The target is a bacterial DUF2325 domain-containing protein.

Target sequence: MCIALIGGMDRLGKHYLEEAQRAGVKLQFFSTSENNIAAKLKKADAMVIFTNKVSHRVKIEAMQVAKANNIPVLMEHACGVCTFRNCLQCLANNCH

Starting minibinder sequence: SKKMEKENRSSLEYFERMLRMMIKNVPKKLPALKKRLRAMLKELRKLVEAAIAESKANKATDGEMDDKVYKVLFDMYDKIFKAIKAAQ

Predicted complex (target, then binder):
């Protein structure tokens, strides 16, 4: 399973990657300063957007990419490592 | 442009599907909340159509129209998300 993470804290990037590795998930991390997500996103089964740490412009680009590729999106208002871990569990279980 | 209007309505449908699923996942023991959220979601199409119409009247560029429509979409998502979180 490949997941794109949009936003969050740059200083937590290594921790997000470690959580993804523990869950057996390939992670593409796009920080809040990232641009041109459409060109850089390869394949994703789901997208997580941390709305409290993302620019408005990046959020719009991410949604346009997800719509164009039929990628399900999960938006969260927090960006901690525990929040990301819960997102990974939710996406793995299709969030019942 | 007509192309941008079509794309904005496609974005509306995408958000409607996502928000409908979020409301479906609200526990059945909270029927008053589910009813309120469904009523809020029913207003979304009207709000998006108003944003498109206003953009056309102001001769907005395609980029300006897209920004206005997404603001409406994200605002509704945020309201529904916060109402669900406050109930839990």
């Amino acid at each position: 399973m490949c997941i794109a993470l949009i936003g969050g804290m740059d200083r937590l990037g290594k921790h997000y990657l470690e959580e993804a590795q523990r869950a057996g998930v390939k992670l593409q991390f796009f920080s809040t300063s990232e641009n041109n997500i459409a060109a850089k996103l390869k394949k994703a089964d789901a997208m997580v957007i941390f709305t409290n740490k993302v620019s408005h412009r990046v959020k719009i680009e991410a949604m346009q990419v997800a719509k164009a590729n039929n990628i399900p999106v999960l938006m969260e208002h927090a960006c901690g490592v525990c929040t990301f871990r819960n997102c990974l569990q939710c996406l793995a279980n299709n969030c019942h | 442009s007509k192309k941008m209007e079509k794309e904005n309505r496609s974005s509306l449908e995408y958000f409607e599907r996502m928000l409908r699923m979020m409301i479906k996942n609200v526990p059945k023991k909270l029927p008053a909340l589910k009813k309120r959220l469904r009523a809020m979601l029913k207003e979304l199409r009207k709000l998006v159509e108003a944003a498109i119409a206003e953009s056309k009247a102001n001769k907005a560029t395609d980029g300006e129209m897209d920004d206005k429509v997404y603001k409406v979409l994200f605002d509704m998502y945020d309201k529904i998300f916060k109402a669900i979180k406050a109930a839990q």

All structures and effects on binding described here were predicted by computer, not measured.

## Design 1: E7W and Y77W

Two tryptophan swaps, E7W in the binder's first helix and Y77W in its third, were predicted to diminish binding. Glu7 had only grazed target Lys67, whereas Tyr77 lay against target Met75 and hydrogen-bonded to its backbone. The variant could not be placed reliably, and neither swap could be singled out. The starting design remained the incumbent, the best so far.

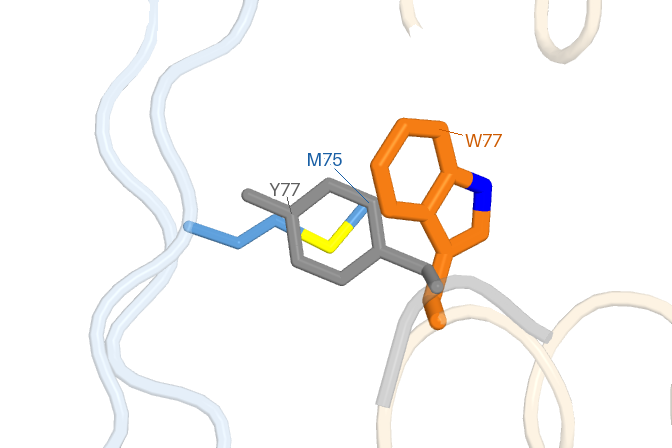
Y77W beside target Met75, overlaid on the earlier pose, with the old side chain gray, the new one orange and the target residue blue. These views use one predicted model apiece and draw its polar contacts as dashes; some don't hold up in repeat predictions, and the text doesn't count them.

## Design 2: F74Y

F74Y, in the third helix, was predicted to diminish binding. Phe74 had nestled among target Lys59, Ile60, Met63 and Met75. The tyrosine's position was uncertain, but its hydroxyl may have been costly to bury in this largely nonpolar patch.

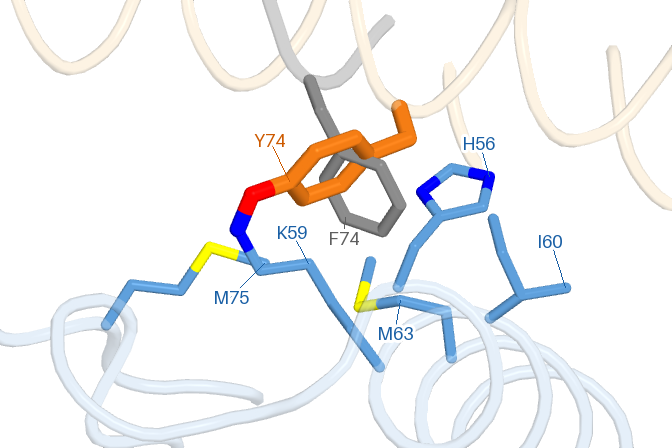
F74Y among target His56, Lys59, Ile60, Met63 and Met75.

## Design 3: G63R

A large boost in binding was predicted for G63R, in the third helix, making this the incumbent. Gly63 had no steady partner, while arginine lay against target Arg57 despite their like charges. Elsewhere, binder Met18 met target Met63, binder Met21 reached target His96, and binder Asp67 gained a backbone hydrogen bond with target His56. Replacing flexible glycine probably steadied the helix as well as adding contact surface.

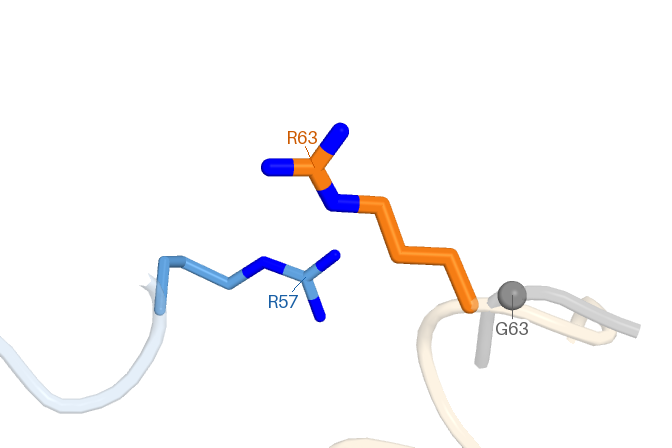
G63R beside target Arg57.

## Design 4: M21S

The first-helix swap M21S was predicted to diminish binding sharply. Met21 had rested on target His96, and the serine variant had no dependable placement. A small polar residue may have deprived the binder's helices of hydrophobic support, though the contacts did not establish this.

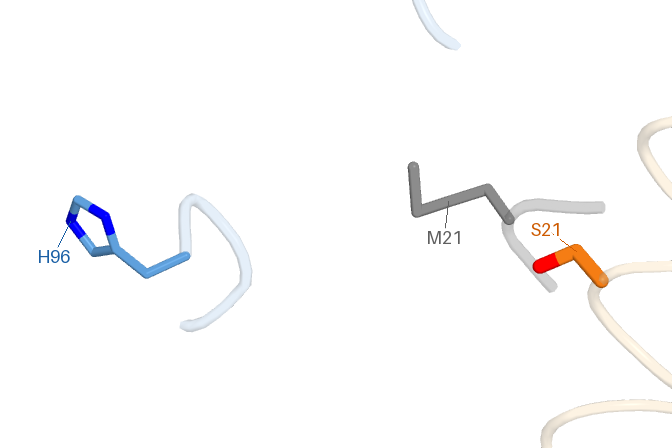
M21S near target His96.

## Design 5: F74T

With F74T, predicted binding was greatly diminished. The incumbent's phenylalanine spanned target His56, Lys59, Ile60, Met63 and Met75. No trustworthy arrangement emerged for threonine, which was probably too short to fill that space and is also less suited to helices.

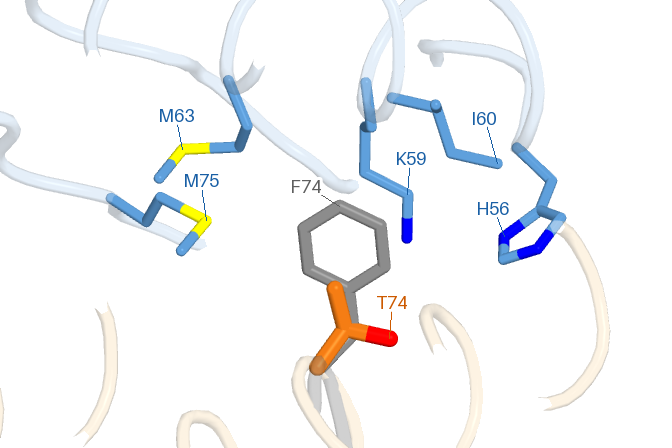
F74T overlaid on the earlier pose, among target His56, Lys59, Ile60, Met63 and Met75.

## Design 6: N25Y and D66M

Pairing N25Y in the first helix with D66M in the third left predicted binding about the same. Tyr25 leaned on target His96, which asparagine had only skimmed, and position 66 traded a hydrogen bond to target Gln64 for nonpolar contact with target Ile60. The effects may have been small or may have cancelled, and neither swap was kept.

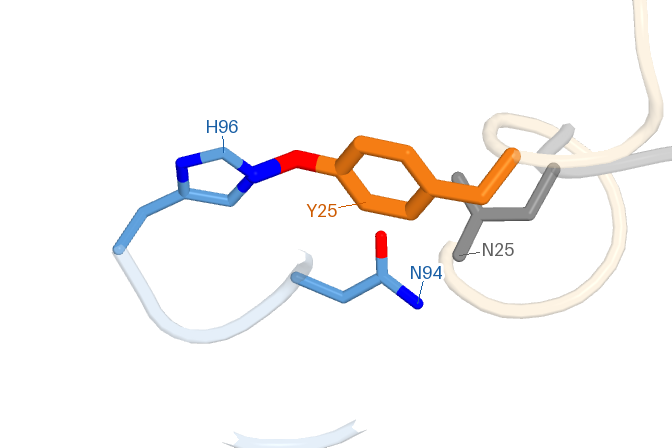
N25Y near target Asn94 and His96.

## Design 7: N25Q

N25Q made little difference to predicted binding and was set aside. A glancing contact shifted from target His96 to Asn94. Binder Met21 also left target His96, and binder Asp67 lost its salt bridge to target Arg57, suggesting that neither contact was essential.

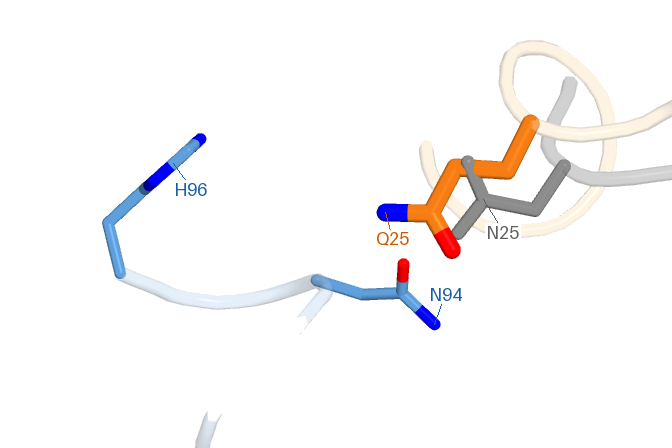
N25Q near target Asn94 and His96.

## Design 8: E7W

On its own, E7W was predicted to diminish binding severely. In the incumbent, Glu7 formed a salt bridge with target Lys67. Tryptophan instead lay across target Gln64 and Lys67, while binder Ser10 gained a hydrogen bond to that lysine. These contacts apparently could not replace the charge pairing.

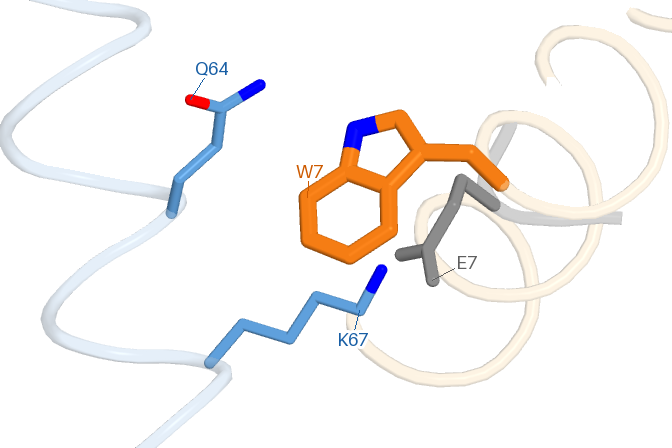
E7W beside target Gln64 and Lys67.

## Design 9: M18F and M21L

Together, the first-helix swaps M18F and M21L greatly diminished predicted binding. Met18 had touched target Met63 and Val73, and Met21 target His96, but their replacements could not be located with confidence. Both were still hydrophobic, so methionine's shape or flexibility may have mattered at one or both sites.

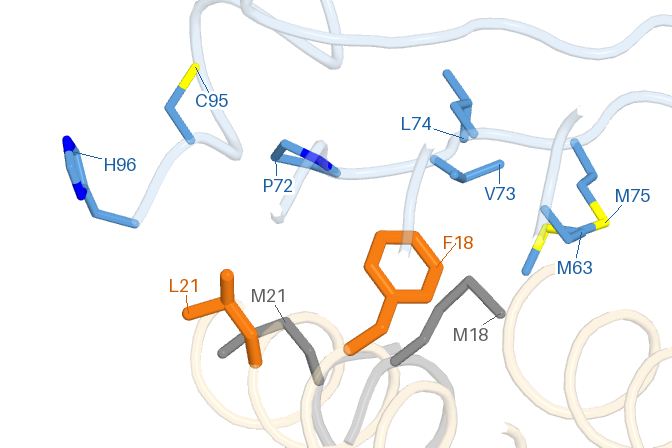
M18F and M21L with nearby target residues, including Met63, Val73 and His96.

## Design 10: S10R and S11V

Binding was predicted to diminish steeply with S10R and S11V, neighbors in the first helix. Ser10 had only brushed target Lys67, while Ser11 hydrogen-bonded to it. The new arrangement was unresolved: arginine might have repelled the lysine, and valine's side chain cannot form the hydrogen bond, but either could have been responsible.

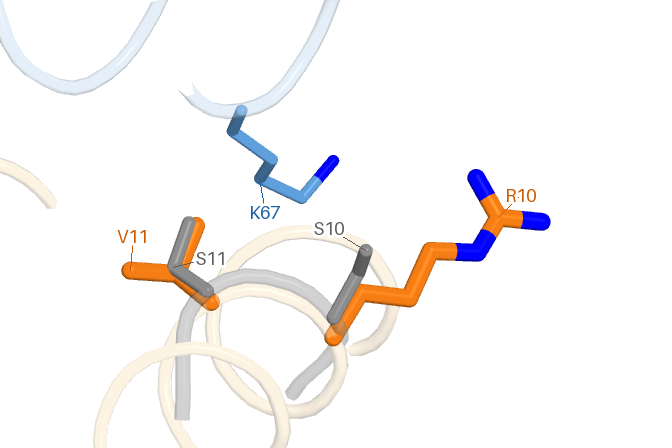
S10R and S11V beside target Lys67.

## Design 11: S11Q and Y14F

The first-helix pair S11Q and Y14F was predicted to diminish binding. Gln11 touched target Lys67 without serine's hydrogen bond, although binder Ser10 supplied one. Phe14 stayed against target Met63, Ala66 and Lys67 but lacked the hydroxyl that had bonded to the backbone of target Ile71. Binder Met21 and Asp67 also lost contacts. The missing hydrogen bonds were a plausible cause, though neither swap was tested alone.

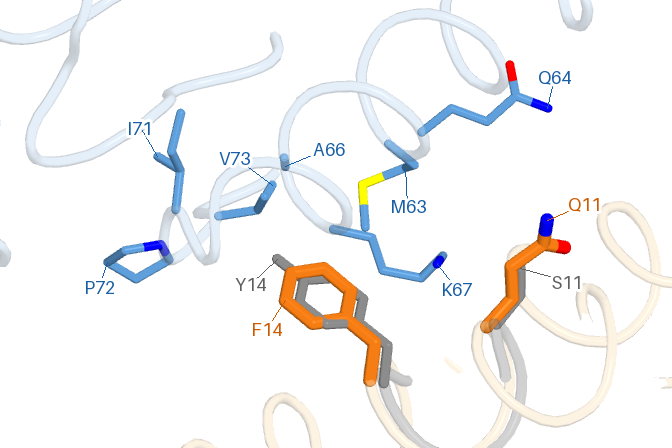
S11Q and Y14F with target residues including Met63, Ala66, Lys67 and Ile71.

## Design 12: D66R and Y77F

Combining D66R with Y77F diminished predicted binding. Position 66 exchanged its hydrogen bond to target Gln64 for contact with target Ile60, while Phe77 still touched target Met75 but no longer bonded to its backbone. Binder Met21 and Asp67 again lost contacts. Either the missing hydroxyl or added positive charge near target Arg57 could have contributed.

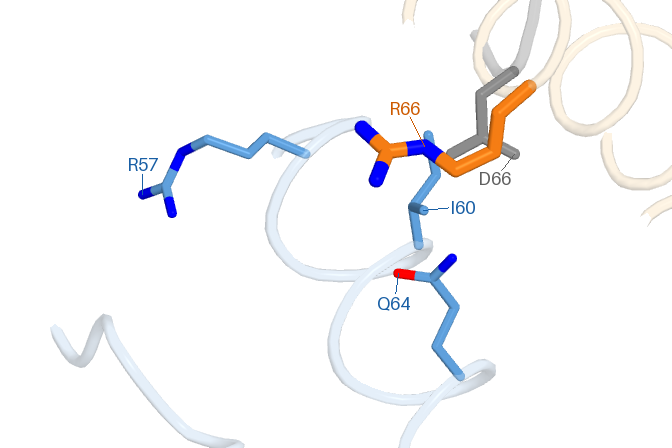
D66R near target Arg57, Ile60 and Gln64.

## Design 13: Y77L

Y77L was predicted to diminish binding markedly. Tyrosine had offered target Met75 both an aromatic surface and a hydrogen bond to its backbone. Leucine's side chain can supply neither, a likely explanation, although its own position remained uncertain.

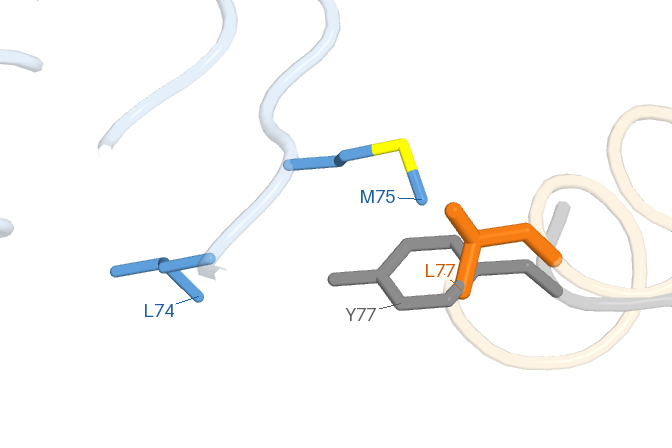
Y77L overlaid on the earlier pose, beside target Leu74 and Met75.

## Design 14: D66Q

D66Q was predicted to boost binding and joined G63R in the incumbent. Glutamine gave up aspartate's hydrogen bond to target Gln64 and settled against target Ile60, while binder Lys85 gained a salt bridge to target Glu76. A longer, neutral but polar side chain may suit this spot. Methionine and arginine had also reached Ile60, but their companion swaps obscured the comparison.

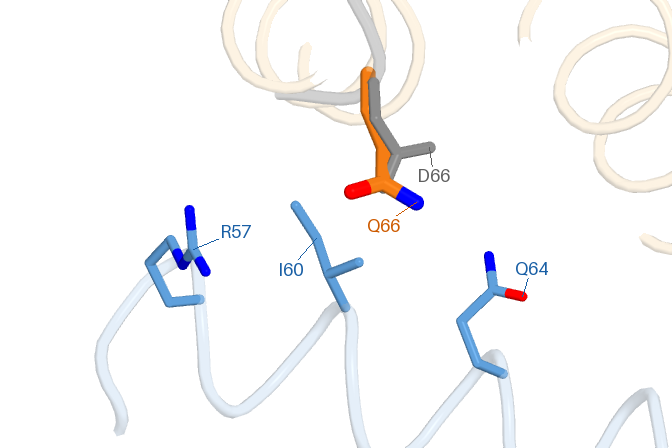
D66Q near target Arg57, Ile60 and Gln64.

## Design 15: K71L

Predicted binding held roughly steady with K71L, in the third helix, so the incumbent stood. Leucine sat against target His56, which lysine had scarcely reached, but the added contact brought no evident benefit.

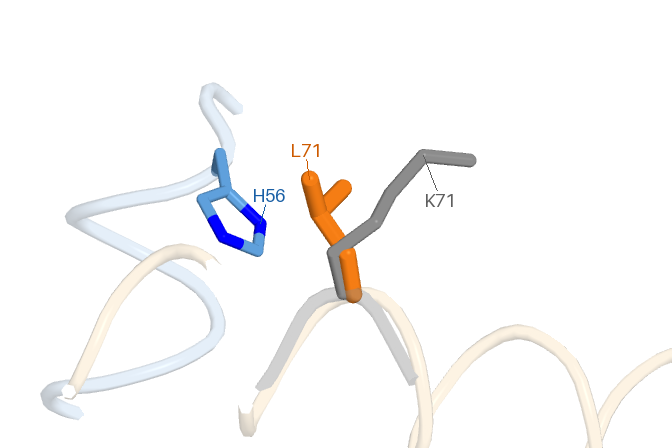
K71L beside target His56.

## Design 16: F74E

F74E was predicted to diminish binding heavily. Glutamate formed a salt bridge with target Lys59 and still touched target Met63 and Met75, but lost the ring's contacts with His56 and Ile60. The charge pair probably could not repay the cost of putting a carboxylate in nonpolar surroundings.

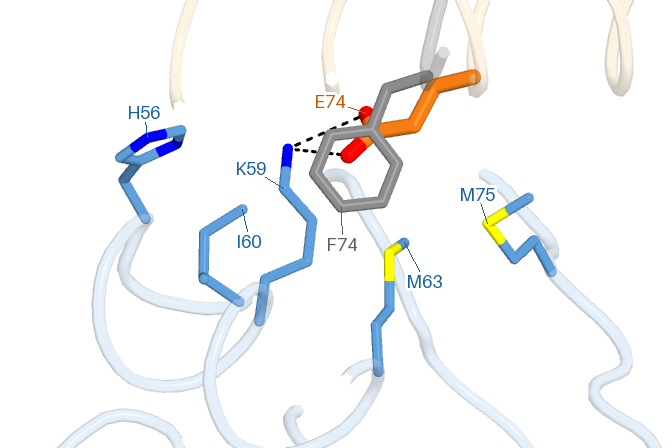
F74E among target His56, Lys59, Ile60, Met63 and Met75.

## Design 17: R63K

The swap R63K left predicted binding essentially unchanged and was not kept. Lysine lay along target Arg57 as arginine had, again bringing like charges close. This suggested that the earlier gain came from a long, helix-friendly side chain rather than anything unique to arginine.

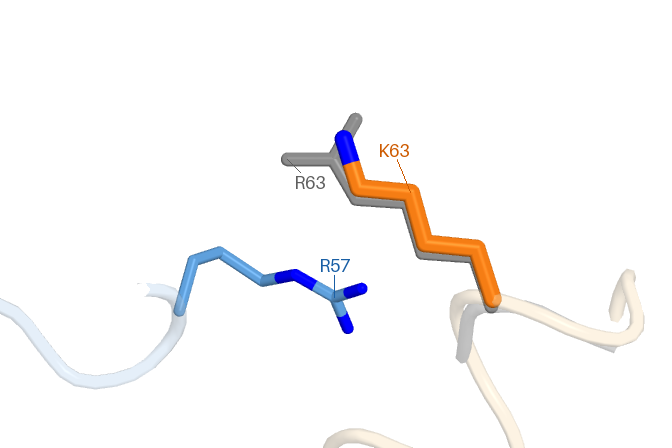
R63K beside target Arg57.

## Design 18: E7D and F81N

A boost in binding was predicted for E7D with the third-helix swap F81N, and both were kept. Asp7 retained the salt bridge to target Lys67, adding a backbone hydrogen bond with it and a hydrogen bond to target Gln64. Asn81 replaced phenylalanine's contact with target Glu76 with a hydrogen bond to the backbone of target Met75. Binder Ser11 also bonded to target Gln64, and binder Asp78 settled against target His77. The richer polar network may explain the gain, which could not be assigned to either swap.

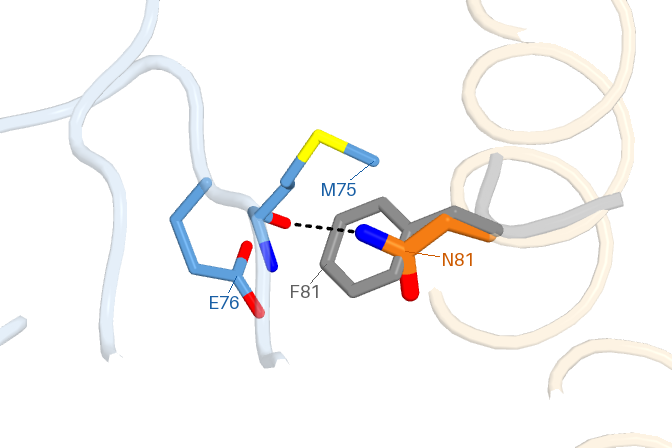
F81N beside target Met75 and Glu76.

## What the predictions favored

The best design overall carried E7D, G63R, D66Q and F81N, and was predicted to bind far better than the start, with a confidently modelled interface.

Final sequence: SKKMEKDNRSSLEYFERMLRMMIKNVPKKLPALKKRLRAMLKELRKLVEAAIAESKANKATDREMQDKVYKVLFDMYDKINKAIKAAQ

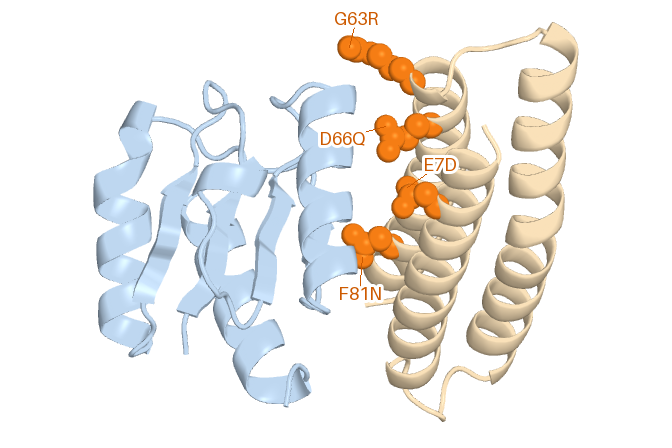
The final complex, with the target pale blue, the binder pale orange and the side chains changed by E7D, G63R, D66Q and F81N as orange spheres.

The predictions favored an aromatic center over the target's Ile60, Met63 and Met75. Binder Phe74 outperformed every replacement tried, and binder Phe15 and Tyr70, never varied, covered the same patch. Tyrosine was favored at binder positions 14 and 77, where it combined ring contact with a hydrogen bond to the target backbone, although the hydroxyls were never tested in isolation.

Around that center, the favored binder had an acid at 7 and serine at 11 facing target Lys67 and Gln64, arginine or lysine at 63 along target Arg57, and glutamine at 66 against target Ile60. Asparagine at 81, tested only alongside Asp7, reached the backbone of target Met75. The binder's methionines at 18 and 21 were best left alone.

The predictions argued against polar or charged groups at binder position 74, tryptophan at 7, serine at 21, glycine at 63 and leucine at 77. Extra nonpolar contact at 25 or 71 offered no clear advantage.